# Side-chain changes in a minibinder against a Bacillota polyketide cyclase family protein

The binder covers a largely hydrophobic surface formed by target helices, with neighbouring strands, loops and polar residues around its edge. The target is a Bacillota protein of the polyketide cyclase / dehydrase and lipid transport family, possibly a single domain of it.

Target sequence: MELTNTKAFPFTIDTAWQALHKTSSLNVEPGSKVEIISDTEWKAHVLDTAGKEISCTHYTATFDEEKKIVTVEGVSNKKHVHDFIYLGLSKIDENHVELKVDMEINLGIHLIARAIAPFIKKHAENIIMQEIFNNFEAICTGNEVKPISQEELDSLAKEAMAKHFSK

Starting design, a helical minibinder of 85 residues: SRYIENFLAYFFLSVDSDKILEKVASEIRKDIRKLPSKEARIELIADIKAELFEIIDHYLMSDKQKKKAKKNVNKFIKLLKKAVN

Folding the sequences together gives this model.
Amino acid sequence: MELTNTKAFPFTIDTAWQALHKTSSLNVEPGSKVEIISDTEWKAHVLDTAGKEISCTHYTATFDEEKKIVTVEGVSNKKHVHDFIYLGLSKIDENHVELKVDMEINLGIHLIARAIAPFIKKHAENIIMQEIFNNFEAICTGNEVKPISQEELDSLAKEAMAKHFSK
Amino acid sequence: SRYIENFLAYFFLSVDSDKILEKVASEIRKDIRKLPSKEARIELIADIKAELFEIIDHYLMSDKQKKKAKKNVNKFIKLLKKAVN
């Protein structure tokens, strides 16, 4: 499943690029426990309701300083679960940048995800991209990153699916 | 990712149309039929069911929700089995 969005921000290229180096803070999975290994490497631990780990995704960030691109690969210990995130930064003018986010999400059940994409892709894209953009803006302004909670994600997902099927 | 799996769980909780389940199942049946044997097709369908139940158990909040979503998964799996032949 491929997701893409672009947004302009009132920051210098240097401020924005420095903010992208806090990559583990940009895409925080709700309800997960994050283990920071380094500036370029972290793990997201998915927990069940008893707090027991059910899966772990290992994220690695790679930086292209010349092109202003960050590439994130997420590899899960669950069968066939891979995520790719591309963050591209472009200068608009001296005080404005454009951030492009491209995501490739490969689920272990990618056949099903592909077949239901017409029902979920737009909603997932809106939530995920807004979360990344909000976290990026918080970092650029020196504010604390405040990711959505598991309860907020559940409420948004429930509402989005109910809207599709209730008429 | 947790976002996509959450939406998948709530899709099966919320879907109330056999037409939508059939539309989704028909796309996946095309891929199942590409497998060379009935045993391979049965195994893939069993893997799909197990993964969907796992997602439902991990991401839905209540046993009532899980039961409803699993009922819809069972309907969906029945539609996939038409590709076993």

All structures and outcomes here come from computational prediction rather than measurement. Each round alters the working design, the best so far, and is compared with it.

Round 1. Binder L8, in helix 1, rests against target I109 and I116, while H58, in helix 3, meets target I54. What follows from L8→I with H58→N?

Prediction: The pair scores above the starting design and is kept. I8 only grazes the nearby target isoleucines, and N58 still meets I54. These contacts do not explain the gain, and neither change can be credited alone.

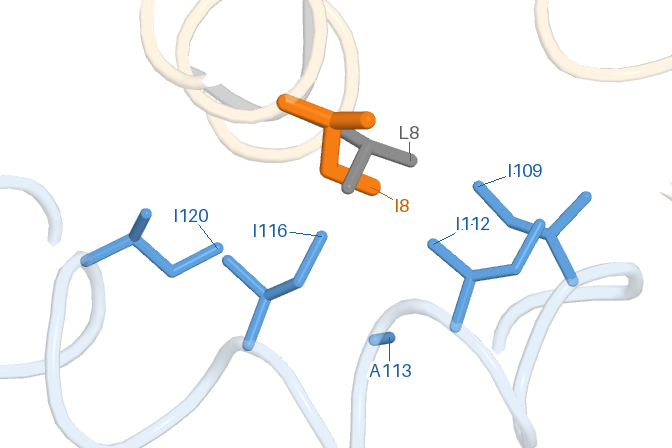
L8→I near target I109, I112, I116 and I120, with the old side chain gray, the new one orange and target residues blue. These views use one predicted model apiece and draw its polar contacts as dashes; the text goes by what most predictions agree on, which may be fewer bonds.

Round 2. Binder E5, in helix 1, forms a salt bridge with target K78, and L44, in helix 3, touches target L111. How do E5→R and L44→F fare together?

Prediction: The variant is predicted to bind worse and is dropped. F44 still touches L111, while R5 trades the salt bridge for a hydrogen bond to the target's L107 backbone. Reversing a charge near lysine may be the cost, though the changes are not tested separately.

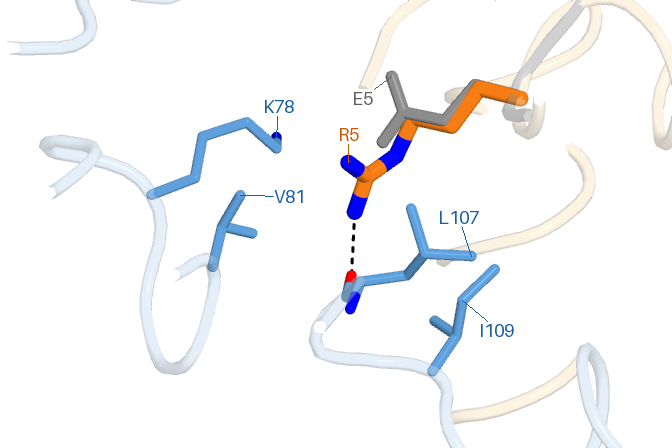
E5→R beside target K78, V81, L107 and I109.

Round 3. Binder F11, in helix 1, contacts target I116, F119, M161 and F165, and E51, in helix 3, lies against target I109. What do F11→W and E51→I do?

Prediction: They score about level with the working design, which stays. Both new residues keep the same partners, suggesting room for a larger ring at position 11, although binder E5 loses its salt bridge.

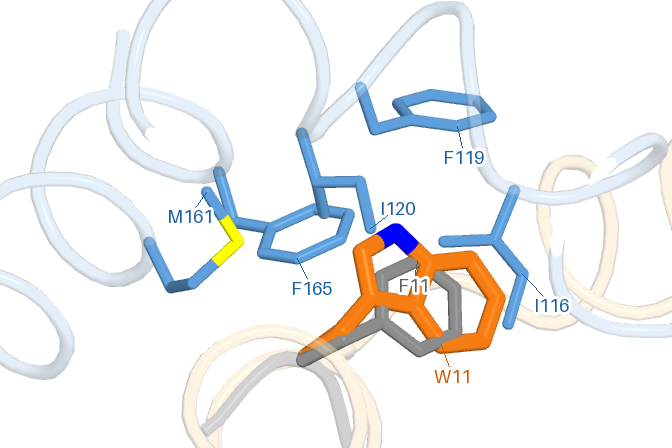
F11→W among target I116, F119, M161 and F165.

Round 4. Binder I4, early in helix 1, sits against target M1, I105 and L107. How does I4→Y compare?

Prediction: It scores below the working design, so I4 remains. Tyrosine reaches target I120 but leaves I105, and the bridge from binder E5 to target K78 disappears. Its polar hydroxyl may suit this greasy patch poorly.

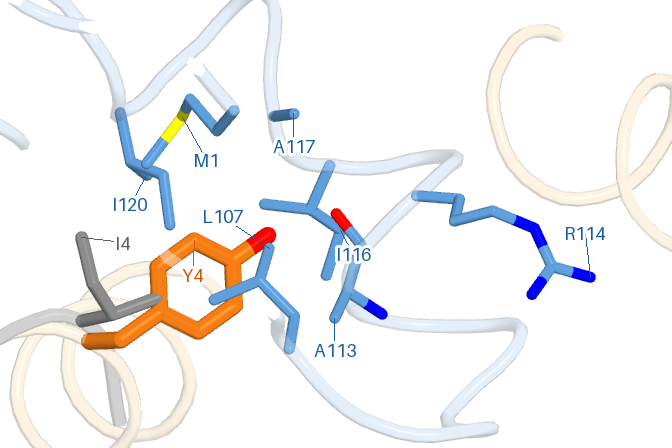
I4→Y near target M1, L107 and I120.

Round 5. Binder I4 occupies that same patch, and I8 only brushes the target. What comes of I4→A with I8→V?

Prediction: Predicted binding is worse, and neither is kept. V8 contacts target I116, but A4 loses M1 and I105 and scarcely reaches L107. Alanine probably leaves the patch underfilled, though V8 may contribute.

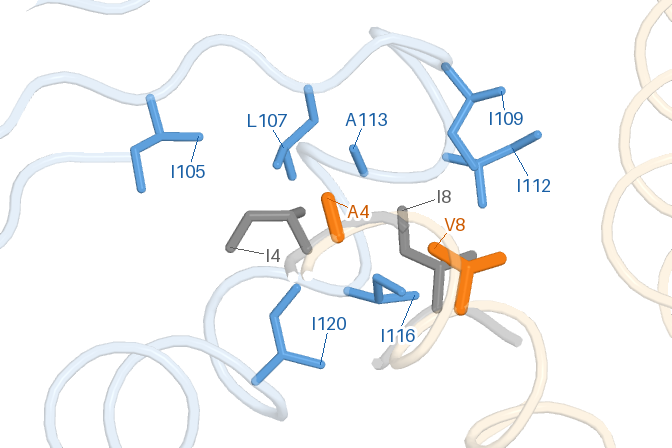
I4→A and I8→V with target I105, L107, I109 and I116.

Round 6. Binder S14, at the end of helix 1, touches target M161 and F165. What is the effect of S14→F?

Prediction: This design is predicted to bind better, and F14 is carried forward. The ring keeps both partners and adds target K158 and A162, probably covering nonpolar helix surface that serine leaves exposed.

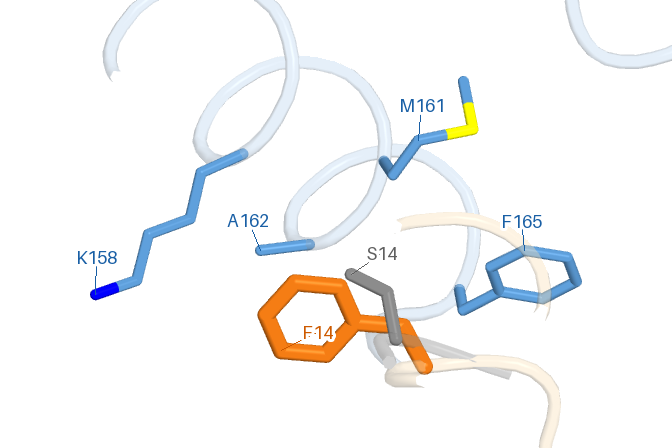
S14→F beside target K158, M161, A162 and F165.

Round 7. Binder F7, midway along helix 1, lies among target I120, H123, A124, I127, A157, A160 and M161. Where does F7→R land?

Prediction: It scores far below the working design and is discarded. Arginine retains only I120, A124 and A157, and binder R2 and N6 lose hydrogen bonds to the target. Burying a charge in this hydrophobic pocket is the likely penalty.

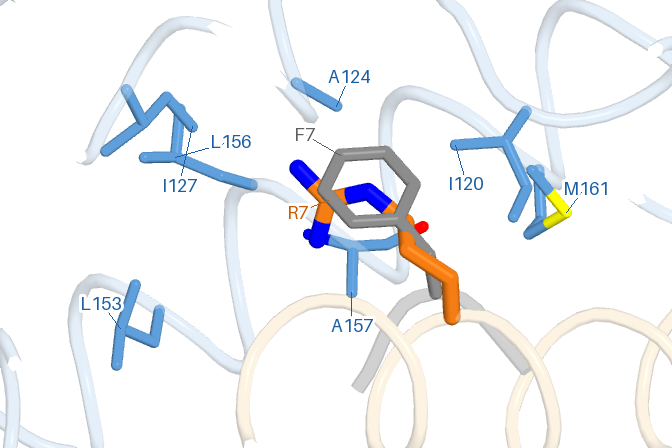
F7→R among target I120, A124, I127, A157 and M161.

Round 8. With binder F7 still in that pocket, what happens on making F7→I?

Prediction: Isoleucine is predicted to bind worse, so F7 stays. Of the ring's target partners, only I120 and M161 remain. Hydrophobicity alone seems insufficient, since a shorter, branched side chain cannot span the pocket.

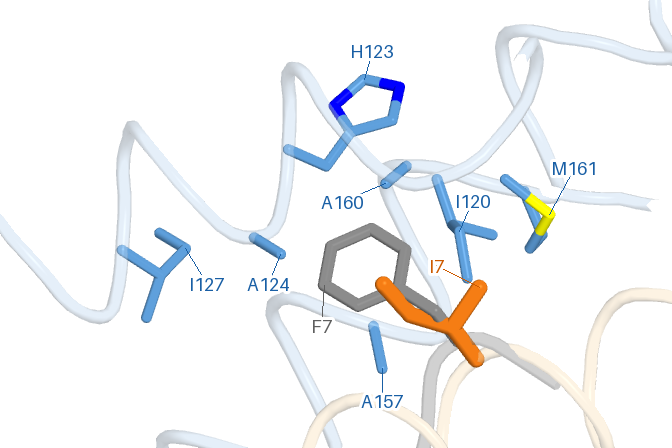
F7→I among target I120, H123, I127 and M161.

Round 9. In the working design, binder E51 now pairs with target K78 and touches H110. How does E51→D fare?

Prediction: There is little difference, and E51 is retained. The shorter aspartate loses the salt bridge and meets target I109 instead, suggesting that this particular bridge adds little.

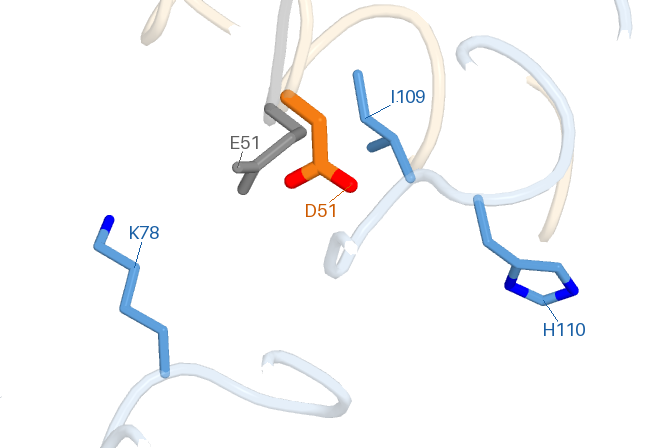
E51→D near target K78, I109 and H110.

Round 10. Binder F14 covers target K158, M161, A162 and F165. What does F14→L do?

Prediction: Leucine scores below phenylalanine and is not adopted. It touches the same residues, so the list of partners does not explain the drop. A flat ring may cover them more fully, and polar contacts lost by binder N6, Y10 and E51 may also matter.

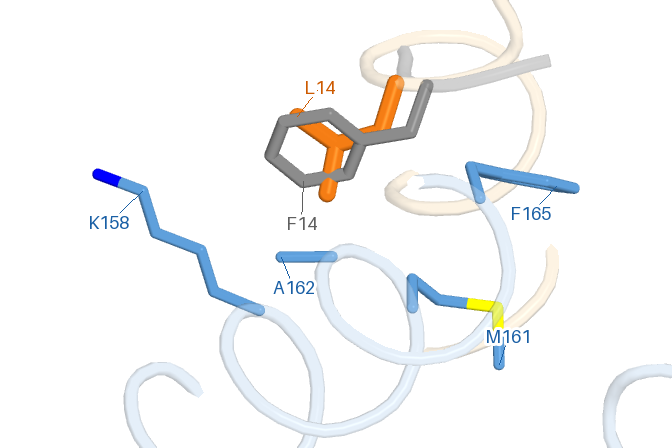
F14→L beside target K158, M161, A162 and F165.

Round 11. Binder E27, in helix 2, makes glancing contact with target A115. What follows from E27→D?

Prediction: Predicted binding is essentially unchanged, and E27 stays. D27 settles against A115 and forms a salt bridge with target R114. Such a bridge may gain little because water competes for both charges.

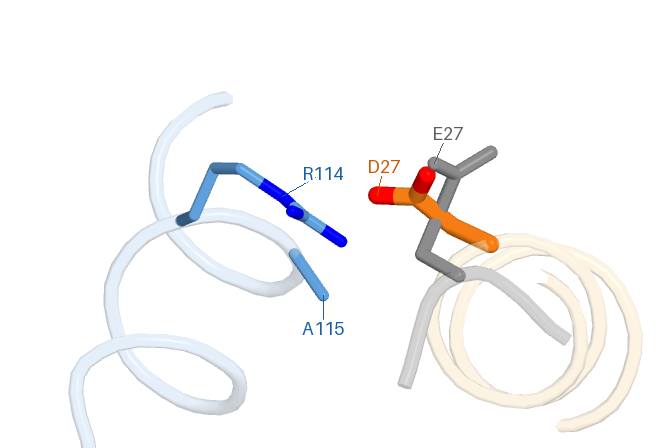
E27→D next to target R114 and A115.

Round 12. Binder I4 still contacts target M1, I105 and L107. How does I4→F compare?

Prediction: The two score about the same, so I4 is retained. Phenylalanine keeps those partners and adds target A124 and I128. A ring apparently fits, which points to the hydroxyl as tyrosine's problem in round 4.

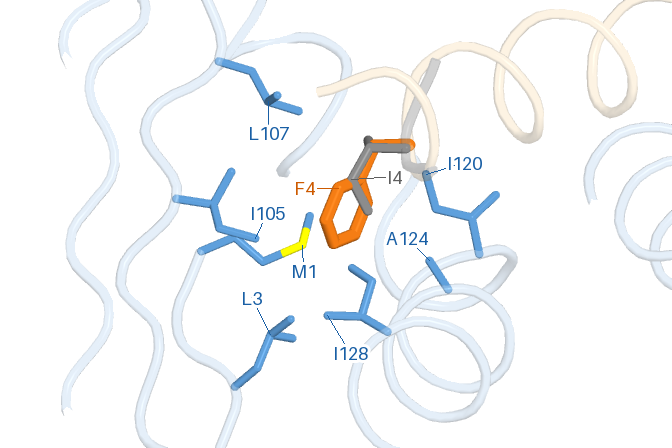
I4→F among target M1, I105, L107, A124 and I128.

Round 13. Binder I20, in helix 2, touches target F119 and F165, and I48, in helix 3, touches target I112. What results from I20→W with I48→V?

Prediction: Together they score below the working design, and both are dropped. Their partners persist and W20 adds target H164, but binder F12 loses target I116 and E51 loses its bridge. Tryptophan's bulk or valine's shorter reach could each disturb the fit.

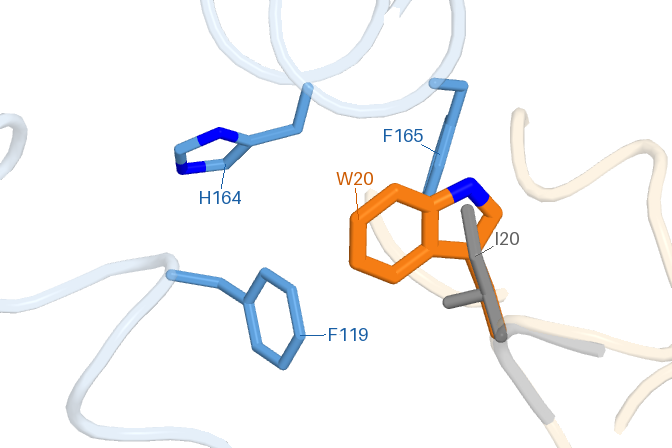
I20→W near target F119, H164 and F165, with the old binder laid onto the new pose.

Round 14. Binder N6, in helix 1, hydrogen-bonds to target Q150 and D154 and touches L153 and A157, while F76, in helix 4, has no lasting target contact. What do N6→A and F76→L do?

Prediction: Better binding is predicted, and both are kept. A6 retains only L153, L76 stays off the interface, and binder F11 gains target I120. Alanine's preference for helices may outweigh the lost hydrogen bonds, but L76 could also act through the binder's fold.

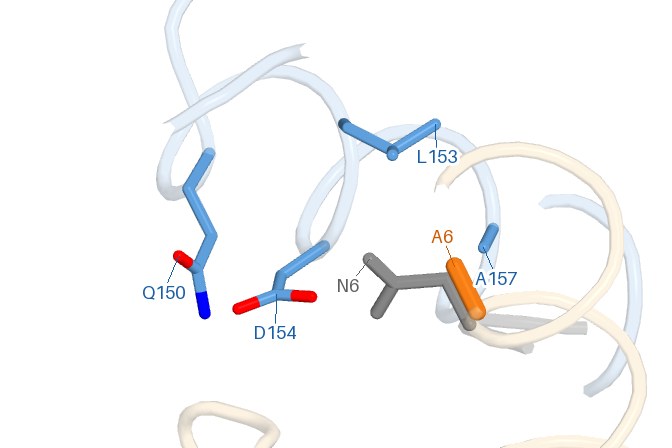
N6→A beside target Q150, L153, D154 and A157.

Round 15. Binder Y59, in the loop after helix 3, leans on target D154. How does Y59→S fare?

Prediction: It scores above the working design and is kept. Serine hardly reaches D154, while binder R2 shifts its contacts and gains hydrogen bonds to the backbone of target P30 and L47. Removing the ring may let the binder settle differently, though the local contacts offer no clear explanation.

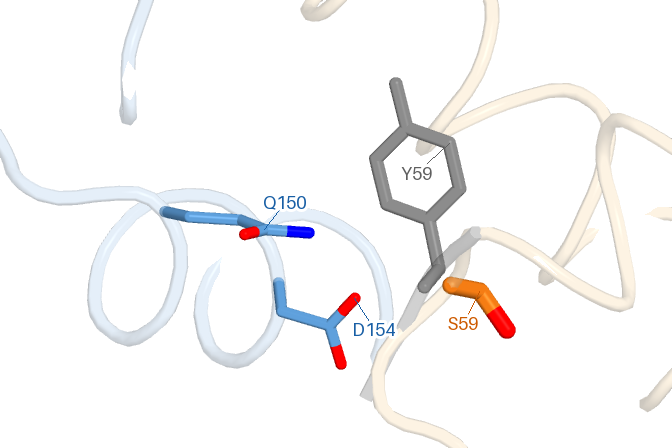
Y59→S near target Q150 and D154.

The best design overall comes from round 15 and scores far above the start, with a confidently predicted interface. It carries N6→A, L8→I, S14→F, H58→N, Y59→S and F76→L.

Final sequence: SRYIEAFIAYFFLFVDSDKILEKVASEIRKDIRKLPSKEARIELIADIKAELFEIIDNSLMSDKQKKKAKKNVNKLIKLLKKAVN

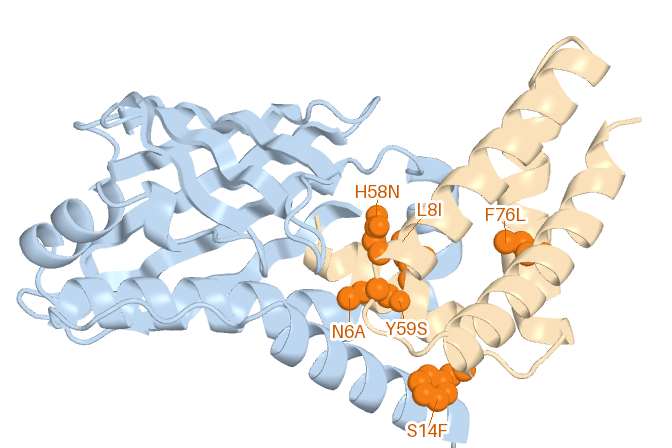
The final complex, with the target pale blue, the binder pale orange and side chains that differ from the start as orange spheres.

For this target, the predictions favor a hydrophobic face on binder helix 1: phenylalanine at 7 to fill the pocket between target helices, phenylalanine at 14 over target M161 and F165, and isoleucine or phenylalanine at 4. Binder Y3, Y10 and F11 extend that face, R2 hydrogen-bonds to target backbone, and aliphatic residues at 20, 24, 28, 48 and 52 cover the target helix running from L111 through F119, though none of these is tested alone.

Around the edge, the predictions favor serine over tyrosine at binder position 59, accommodate alanine at 6, and show little preference between the acidic residues at 27 or 51. They disfavor arginine at 7 most of all, and also aliphatic replacements for the rings at 7 and 14, and tyrosine at 4. Alanine at 4, arginine at 5 and tryptophan at 20 warrant caution, but that evidence comes only from paired changes.